# Side-chain swaps in an antibody Fv against an RsaL-like protein

The surface covered by this antibody Fv was mostly helical, with acidic and basic side chains interspersed among hydrophobic ones and a few loop residues completing the site. It belongs to an RsaL-like HTH domain-containing protein from Betaproteobacteria. All structures and binding effects described here were computed, not measured.

Target sequence: MARKKKLDFSGIADVRKKESINQSEFWTRYGVTQSGGSRYEAGRNIPKPLSILLWLHQSGKVADKDLADALK

Starting Fv: VH: QVQLVQSGAEVKKPGASVKVSCKGSGYDFFLYKMHWVRQAPGQRLEWIGEIKPQFDETKYNQKFKGRVTLTVDISASTAYMELSSLRSEDTAVYYCARYAPLIGLNIWGQGTLVTVSS VL: DVVMTQSPLSLPVTPGEPASISCRSSQSLLGGLDYNWLNWYLQKPGQSPQLLIYGASKRYSGVPDRFSGSGSGTDFTLKISRVEAEDVGVYYCMQTLELPLTFGQGTKVEIK

Structure prediction before any mutation:
Amino acid sequence: MARKKKLDFSGIADVRKKESINQSEFWTRYGVTQSGGSRYEAGRNIPKPLSILLWLHQSGKVADKDLADALK
Amino acid sequence: QVQLVQSGAEVKKPGASVKVSCKGSGYDFFLYKMHWVRQAPGQRLEWIGEIKPQFDETKYNQKFKGRVTLTVDISASTAYMELSSLRSEDTAVYYCARYAPLIGLNIWGQGTLVTVSS
Amino acid sequence: DVVMTQSPLSLPVTPGEPASISCRSSQSLLGGLDYNWLNWYLQKPGQSPQLLIYGASKRYSGVPDRFSGSGSGTDFTLKISRVEAEDVGVYYCMQTLELPLTFGQGTKVEIK
Repeated sequence: MARKKKLDFSGIADVRKKESINQSEFWTRYGVTQSGGSRYEAGRNIPKPLSILLWLHQSGKVADKDLADALK
Repeated sequence: QVQLVQSGAEVKKPGASVKVSCKGSGYDFFLYKMHWVRQAPGQRLEWIGEIKPQFDETKYNQKFKGRVTLTVDISASTAYMELSSLRSEDTAVYYCARYAPLIGLNIWGQGTLVTVSS
Repeated sequence: DVVMTQSPLSLPVTPGEPASISCRSSQSLLGGLDYNWLNWYLQKPGQSPQLLIYGASKRYSGVPDRFSGSGSGTDFTLKISRVEAEDVGVYYCMQTLELPLTFGQGTKVEIK
């Protein structure tokens, strides 16, 4: 069966909030500062490379461990 | 309200198969991995496998190699675990558990008792 | 597979007293960003497991602050500062470093 649904990146704050993840904890996993993440949640346009990474991680193609390990 | 509701208890004979369902509600079923874990009486929890609904992609514990199949029905927001060639040592409570990125297995179904007896 | 070992396996406690549970892994659970891939769960009698702590020390939403987790690498501790009657059940550590996910034997906490 084909899987066609894509993540709505405008709703990324909803995912973070629904899972009760601290803003700094969430965004630093993507190499983004807390203040940078806050601005994205307030409507600042998310750069395409970051949107792709968010999607791959949320969908499970990039594991939590892989993401954290890539940062140091 | 995020919830996982599993199918009812099953009694099976050795050599049969069982298929346990796990219906998710209150969240976007497509976006989260589903894991399966079992607990035999008085024993520790044991991981069975995971499925990524977005990709219909699975990984299994080698202990169950060839006997377990995980599937999903996206339109019904339901995950399934089928275990074949049942043995008495497969008697356990089977749980589904949703994986939340960065957190882990944070929402669990109520469990399904599968009893395998002659 | 990563082997998880808990102690003690049985922990009778008096209400209001502290409790401490140890978990040891057969290999380091420390990863990038100094993150420890270790979760703690409570399985109350007749219930499914519930998440208490993730990342060794991070309290999950809705978990009372009397629960705290600490440790790094291969040695981890769950503490309950003042045990309440509702805290009885079996506590499990679980590593999330690699598949298969593996659990400790469990520590049964009961009121004496």

Residues are numbered sequentially along each chain, not by an antibody convention. Each mutant was made from, and compared with, the best design so far, called the incumbent.

## 1. Heavy-chain Tyr99 to arginine

Arginine in place of heavy-chain Tyr99, in CDR-H3, decreased predicted affinity. The tyrosine had lain against target Asp64 and hydrogen-bonded to it. Arginine might seem a natural partner for aspartate, but the mutant could not be placed reliably on the target. The ring's packing may have mattered more than complementary charge.

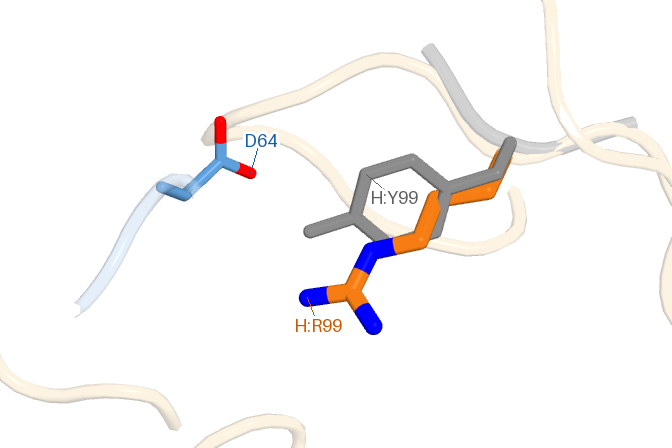
Arginine (orange) in place of heavy-chain Tyr99 (gray), overlaid on the incumbent's pose beside target Asp64 (blue). The close-ups each come from a single predicted structure, whose polar contacts are dashed; the discussion ignores those that don't recur across predictions.

## 2. Light-chain Leu33 to isoleucine

Predicted affinity fell with isoleucine in place of light-chain Leu33. This CDR-L1 leucine had rested against target Arg29 and Leu71, and the mutant's binding geometry was uncertain. Isoleucine is similarly hydrophobic but branches closer to the backbone, so shape was the likely problem.

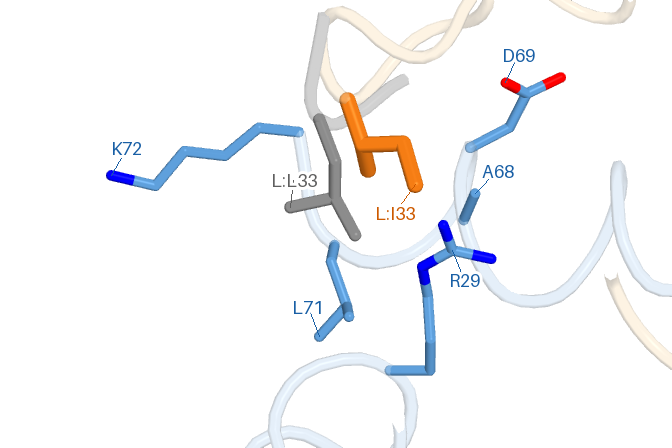
Isoleucine in place of light-chain Leu33, overlaid on the incumbent's pose near target Arg29, Ala68 and Leu71.

## 3. Heavy-chain Tyr32 to lysine

Lysine in place of heavy-chain Tyr32, in CDR-H1, left predicted affinity about the same and was not kept. Tyrosine had packed against and hydrogen-bonded to target Glu19, whereas lysine bonded to target Gln58. The backbone of heavy-chain Leu31 lost its own bond to that glutamine, while heavy-chain Lys52 gained one to the backbone of target Gly60. These exchanges apparently balanced.

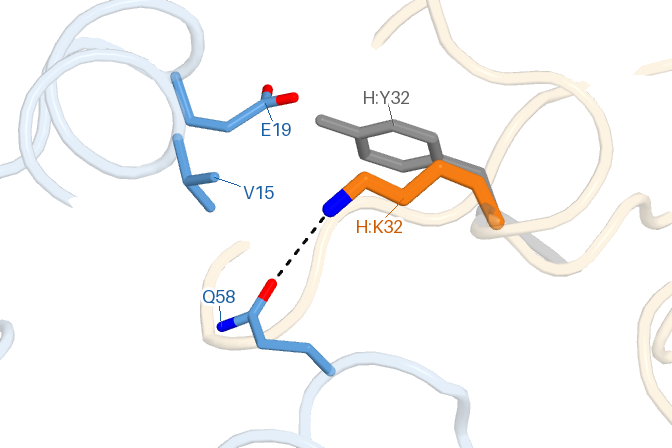
Lysine in place of heavy-chain Tyr32, with target Val15, Glu19 and Gln58.

## 4. Light-chain Gly32 to histidine

With histidine in place of light-chain Gly32, predicted affinity decreased. The CDR-L1 glycine had hydrogen-bonded through its backbone to target Asp69, and no dependable arrangement emerged for the mutant. A bulky side chain may have crowded this approach or disfavored a loop conformation open to glycine.

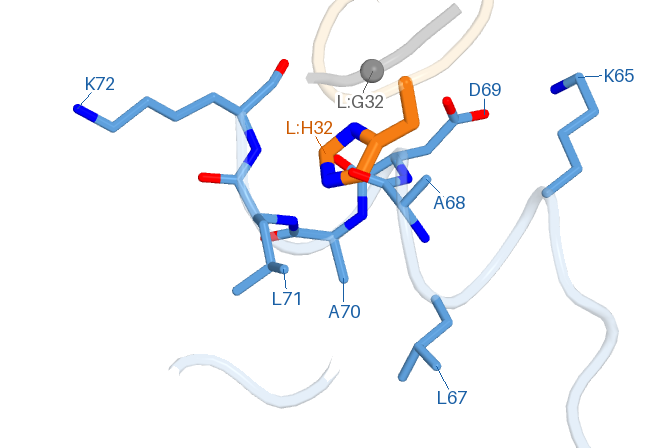
Histidine in place of light-chain Gly32, overlaid on the incumbent's pose near target Lys65, Ala68 and Asp69.

## 5. Light-chain Tyr35 to histidine

Histidine in place of light-chain Tyr35 lowered predicted affinity, leaving the starting design as the incumbent. The CDR-L1 tyrosine had leaned on target Arg29. A smaller, more polar ring might cover an arginine less well, although the mutant complex was too uncertain to show this.

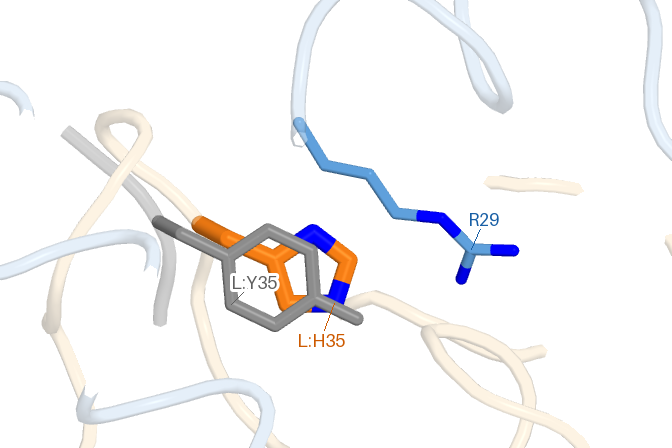
Histidine in place of light-chain Tyr35, with target Arg29.

## 6. Heavy-chain Gln54 to alanine

Alanine in place of heavy-chain Gln54 increased predicted affinity, and this mutant became the incumbent. The CDR-H2 glutamine had packed against target Ser59, which alanine only grazed. The contacts did not explain the gain, though alanine may have avoided the cost of confining a flexible polar side chain.

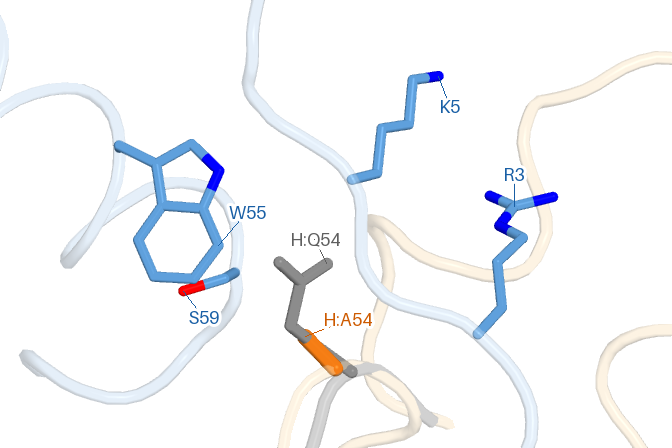
Alanine in place of heavy-chain Gln54, with target Arg3, Lys5, Trp55 and Ser59.

## 7. Heavy-chain Ile103 to asparagine

Asparagine in place of heavy-chain Ile103 caused a large decrease in predicted affinity. From CDR-H3, isoleucine had packed against target Glu19 and Ile21, and the mutant had no convincing docked position. A polar amide was probably a poor substitute for hydrocarbon against the target's isoleucine.

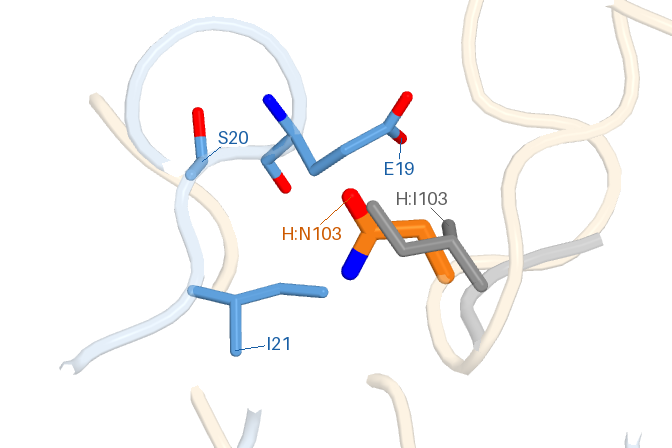
Asparagine in place of heavy-chain Ile103, with target Glu19, Ser20 and Ile21.

## 8. Heavy-chain Leu102 to phenylalanine

With phenylalanine in place of heavy-chain Leu102, predicted affinity rose, and the swap was carried forward. This CDR-H3 residue kept its backbone hydrogen bond to target Asp64 and its packing against target Arg29 and His57, while trading contact with target Ile21 and Phe26 for packing against Asp64 and Ala68. The broader ring plausibly fitted better between the helices. Elsewhere, heavy-chain Pro53, Ala54 and Asp56 gained contacts with target Arg3, and light-chain Tyr35 came away from target Arg29.

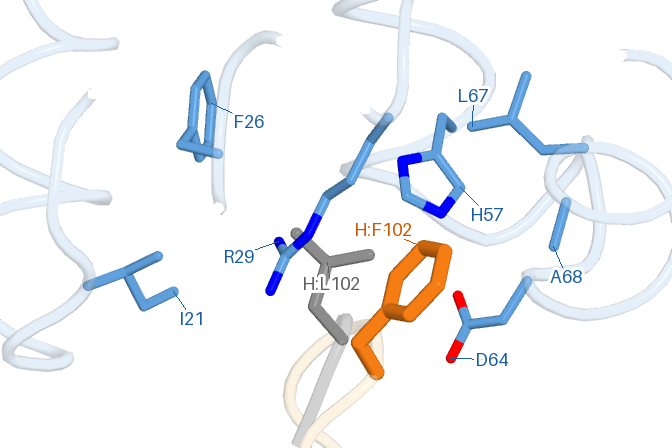
Phenylalanine in place of heavy-chain Leu102, with target Ile21, Phe26, Arg29, His57, Asp64 and Ala68.

## 9. Heavy-chain Phe30 to threonine

Threonine in place of heavy-chain Phe30 made no appreciable difference to predicted affinity, so the incumbent stood. The CDR-H1 ring had lain against target Arg3 and Lys5, while threonine merely brushed target Lys5 and Ser59. The newly gained contacts with target Arg3 also disappeared, suggesting that the target's N-terminal segment contributed little.

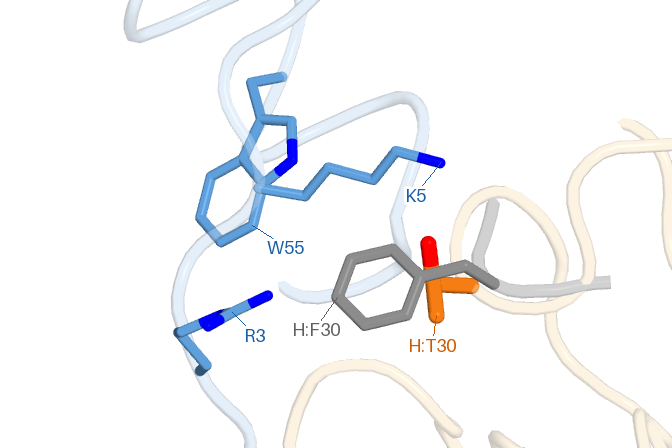
Threonine in place of heavy-chain Phe30, with target Arg3, Lys5 and Trp55.

## 10. Heavy-chain Tyr99 to phenylalanine

Phenylalanine in place of heavy-chain Tyr99 held predicted affinity roughly level and was not adopted. Removing the hydroxyl ended the hydrogen bond to target Asp64 and left only marginal contact there. Light-chain Trp37 gained packing against target Ala68, and some contacts with target Arg3 lapsed. Taken with the arginine mutant, this suggested that the ring mattered more than its hydroxyl.

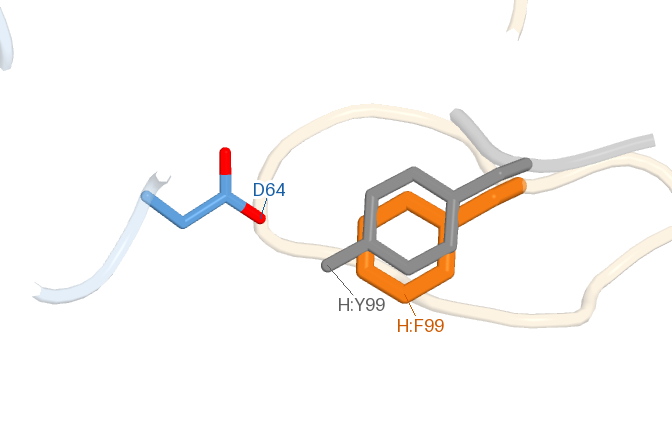
Phenylalanine in place of heavy-chain Tyr99, with target Asp64.

## 11. Heavy-chain Asp28 to threonine

With threonine in place of heavy-chain Asp28, predicted affinity was essentially unchanged, and aspartate stayed. Its salt bridge from CDR-H1 to target Lys5 vanished, threonine found no lasting partner, and contacts with target Arg3 thinned. Exposed salt bridges often add little because water competes for both charges, which may have applied here.

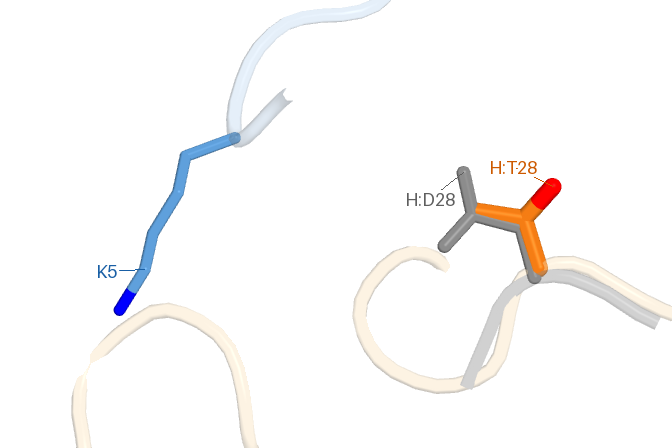
Threonine in place of heavy-chain Asp28, with target Lys5.

## 12. Light-chain Tyr60 to asparagine

Asparagine in place of light-chain Tyr60 gave much the same predicted affinity and was set aside. The CDR-L2 tyrosine had only skimmed target Glu19, so presumably little was lost when asparagine made no persistent contact. Light-chain Trp37 picked up target Ala68, while heavy-chain Asp56 lost its salt bridge to target Arg3.

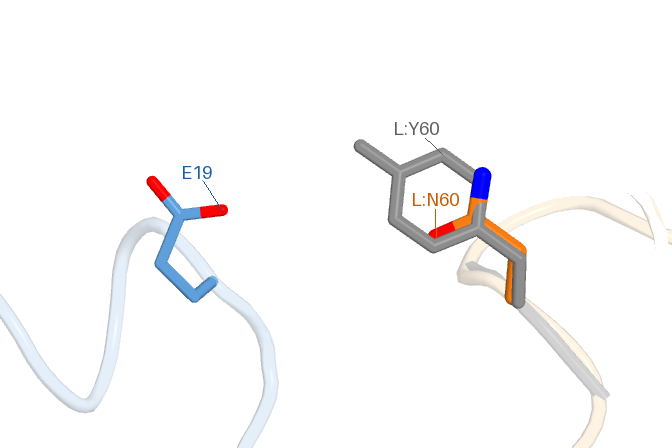
Asparagine in place of light-chain Tyr60, with target Glu19.

## 13. Light-chain Tyr54 to asparagine

Asparagine in place of light-chain Tyr54, a framework residue, had no clear effect on predicted affinity, and the incumbent remained. The tyrosine's hydrogen bond to target Glu25 was lost, but light-chain Lys58 formed a salt bridge with that glutamate, perhaps compensating.

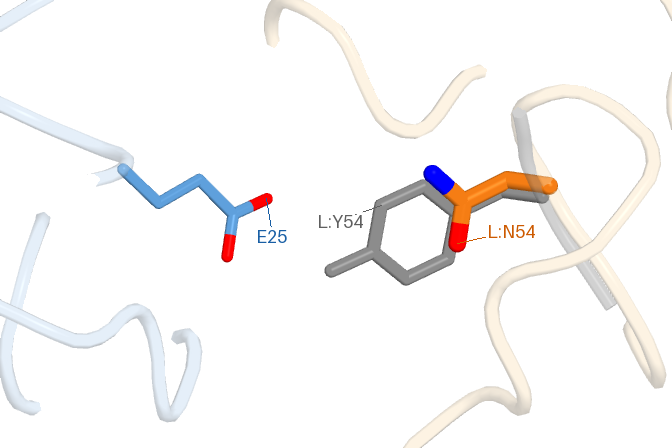
Asparagine in place of light-chain Tyr54, with target Glu25.

## 14. Light-chain Trp37 to phenylalanine

Phenylalanine in place of light-chain Trp37 brought an increase in predicted affinity and joined the incumbent. Both rings packed from CDR-L1 against target Asp64 and Lys65. Light-chain Leu33 regained contact with target Arg29, while heavy-chain Pro53 and Asp56 let go of target Arg3. The smaller ring may have let its loop settle more comfortably against the target.

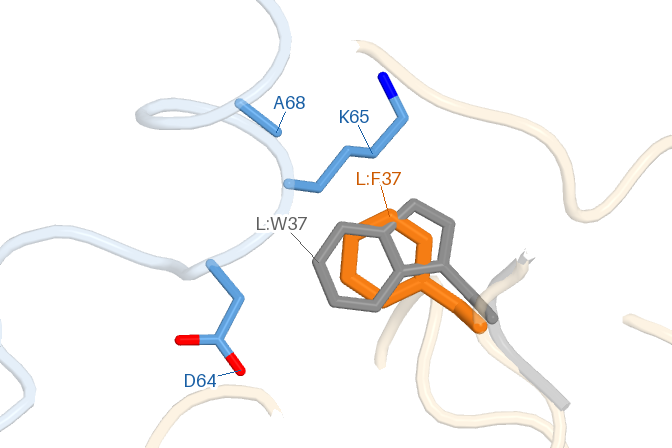
Phenylalanine in place of light-chain Trp37, with target Asp64, Lys65 and Ala68.

## 15. Heavy-chain Phe55 to lysine

With lysine in place of heavy-chain Phe55, predicted affinity decreased sharply. The CDR-H2 ring had nestled against target Trp55, Ser59 and Lys61, all of which lysine scarcely reached. Light-chain Leu33 also lost its packing against target Arg29. Lost aromatic contact and a positive charge near target Lys61 were both plausible causes.

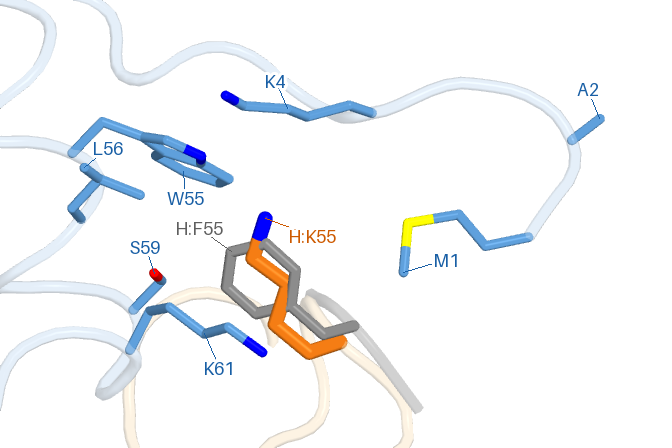
Lysine in place of heavy-chain Phe55, with target Trp55, Ser59 and Lys61.

## 16. Light-chain Tyr54 to asparagine

Asparagine in place of light-chain Tyr54, now in a design carrying light-chain Phe37, again left predicted affinity about level and was not retained. Here tyrosine had made only glancing contact with target Glu25. Asparagine made no stable contact, and light-chain Lys58 again paired with the glutamate, consistent with a dispensable tyrosine.

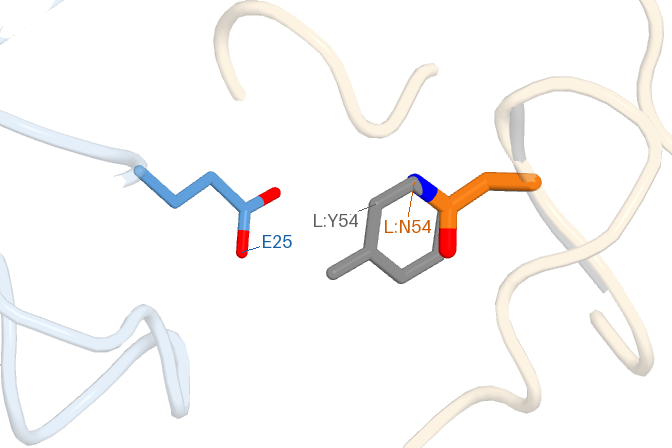
Asparagine in place of light-chain Tyr54, beside target Glu25.

## 17. Light-chain Phe37 to lysine

Lysine in place of light-chain Phe37 greatly decreased predicted affinity. The ring had sat against target Asp64 and Lys65, and the mutant could not be docked with confidence. Lysine could in principle pair with the aspartate, but would also approach the target's lysine. Since tryptophan and phenylalanine both packed here, a broad uncharged face probably suited the site.

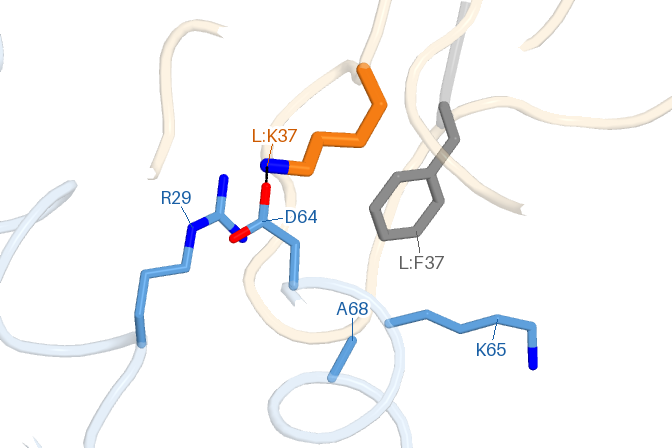
Lysine in place of light-chain Phe37, with target Arg29, Asp64, Lys65 and Ala68.

## 18. Heavy-chain Tyr32 to threonine

Threonine in place of heavy-chain Tyr32 reduced predicted affinity. The hydrogen bond to target Glu19 disappeared, and heavy-chain Leu31 lost its backbone bond to target Gln58 while gaining packing against target Ser59. Lysine had earlier been tolerated here and had found another partner, so threonine was perhaps too short to do likewise.

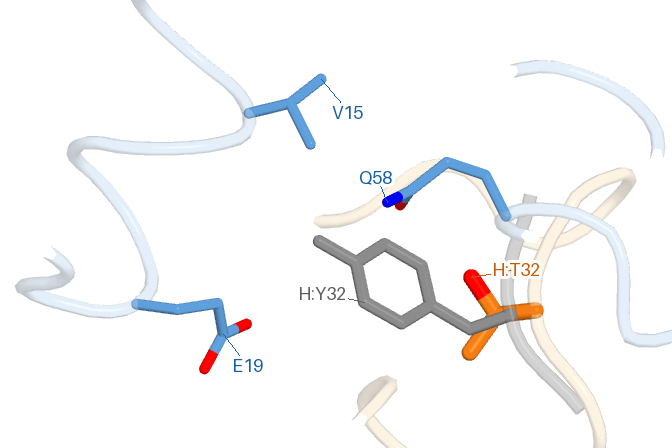
Threonine in place of heavy-chain Tyr32, with target Val15, Glu19 and Gln58.

## The best design and what the target wants

The best design was mutant 14, combining alanine in place of heavy-chain Gln54, phenylalanine in place of heavy-chain Leu102 and phenylalanine in place of light-chain Trp37. Its predicted affinity was far higher than the starting design's, and its interface was modelled with moderate confidence.

Final Fv: VH: QVQLVQSGAEVKKPGASVKVSCKGSGYDFFLYKMHWVRQAPGQRLEWIGEIKPAFDETKYNQKFKGRVTLTVDISASTAYMELSSLRSEDTAVYYCARYAPFIGLNIWGQGTLVTVSS VL: DVVMTQSPLSLPVTPGEPASISCRSSQSLLGGLDYNFLNWYLQKPGQSPQLLIYGASKRYSGVPDRFSGSGSGTDFTLKISRVEAEDVGVYYCMQTLELPLTFGQGTKVEIK

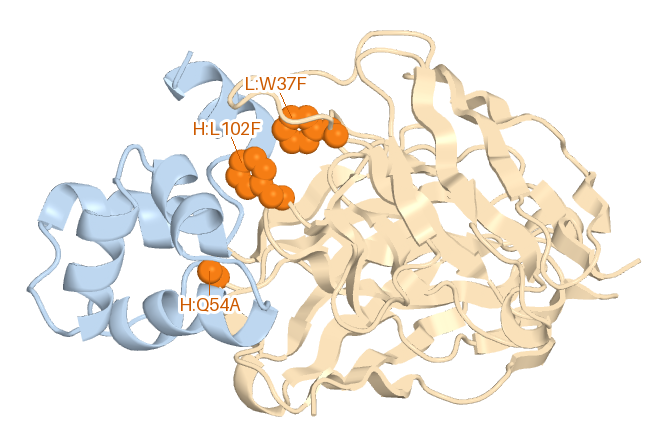
The final complex, with the target pale blue, the Fv pale orange and the side chains that differ from the start as orange spheres.

The predictions favored well-fitted hydrophobic side chains, even against this highly charged surface. In CDR-H3, that meant heavy-chain Phe102 against target Arg29, His57, Asp64 and Ala68, heavy-chain Ile103 against target Ile21, and an aromatic ring at heavy-chain position 99. Beyond that loop, they favored heavy-chain Phe55 against target Trp55, light-chain Phe37 against target Asp64 and Lys65, and a small residue at heavy-chain position 54. Heavy-chain position 32 seemed to need enough reach to make a hydrogen bond, while light-chain Gly32, Leu33 and Tyr35 each outperformed the one alternative tried.

The final model also held salt bridges from heavy-chain Arg98 to target Glu19 and from heavy-chain Glu57 to target Lys61, though no swap tested them. Contacts with target Arg3 and Lys5 appeared expendable, as did light-chain Tyr54 and Tyr60. Above all, the predictions argued against putting charged or polar side chains at heavy-chain positions 55 and 103 or light-chain position 37, even where an opposite charge lay nearby.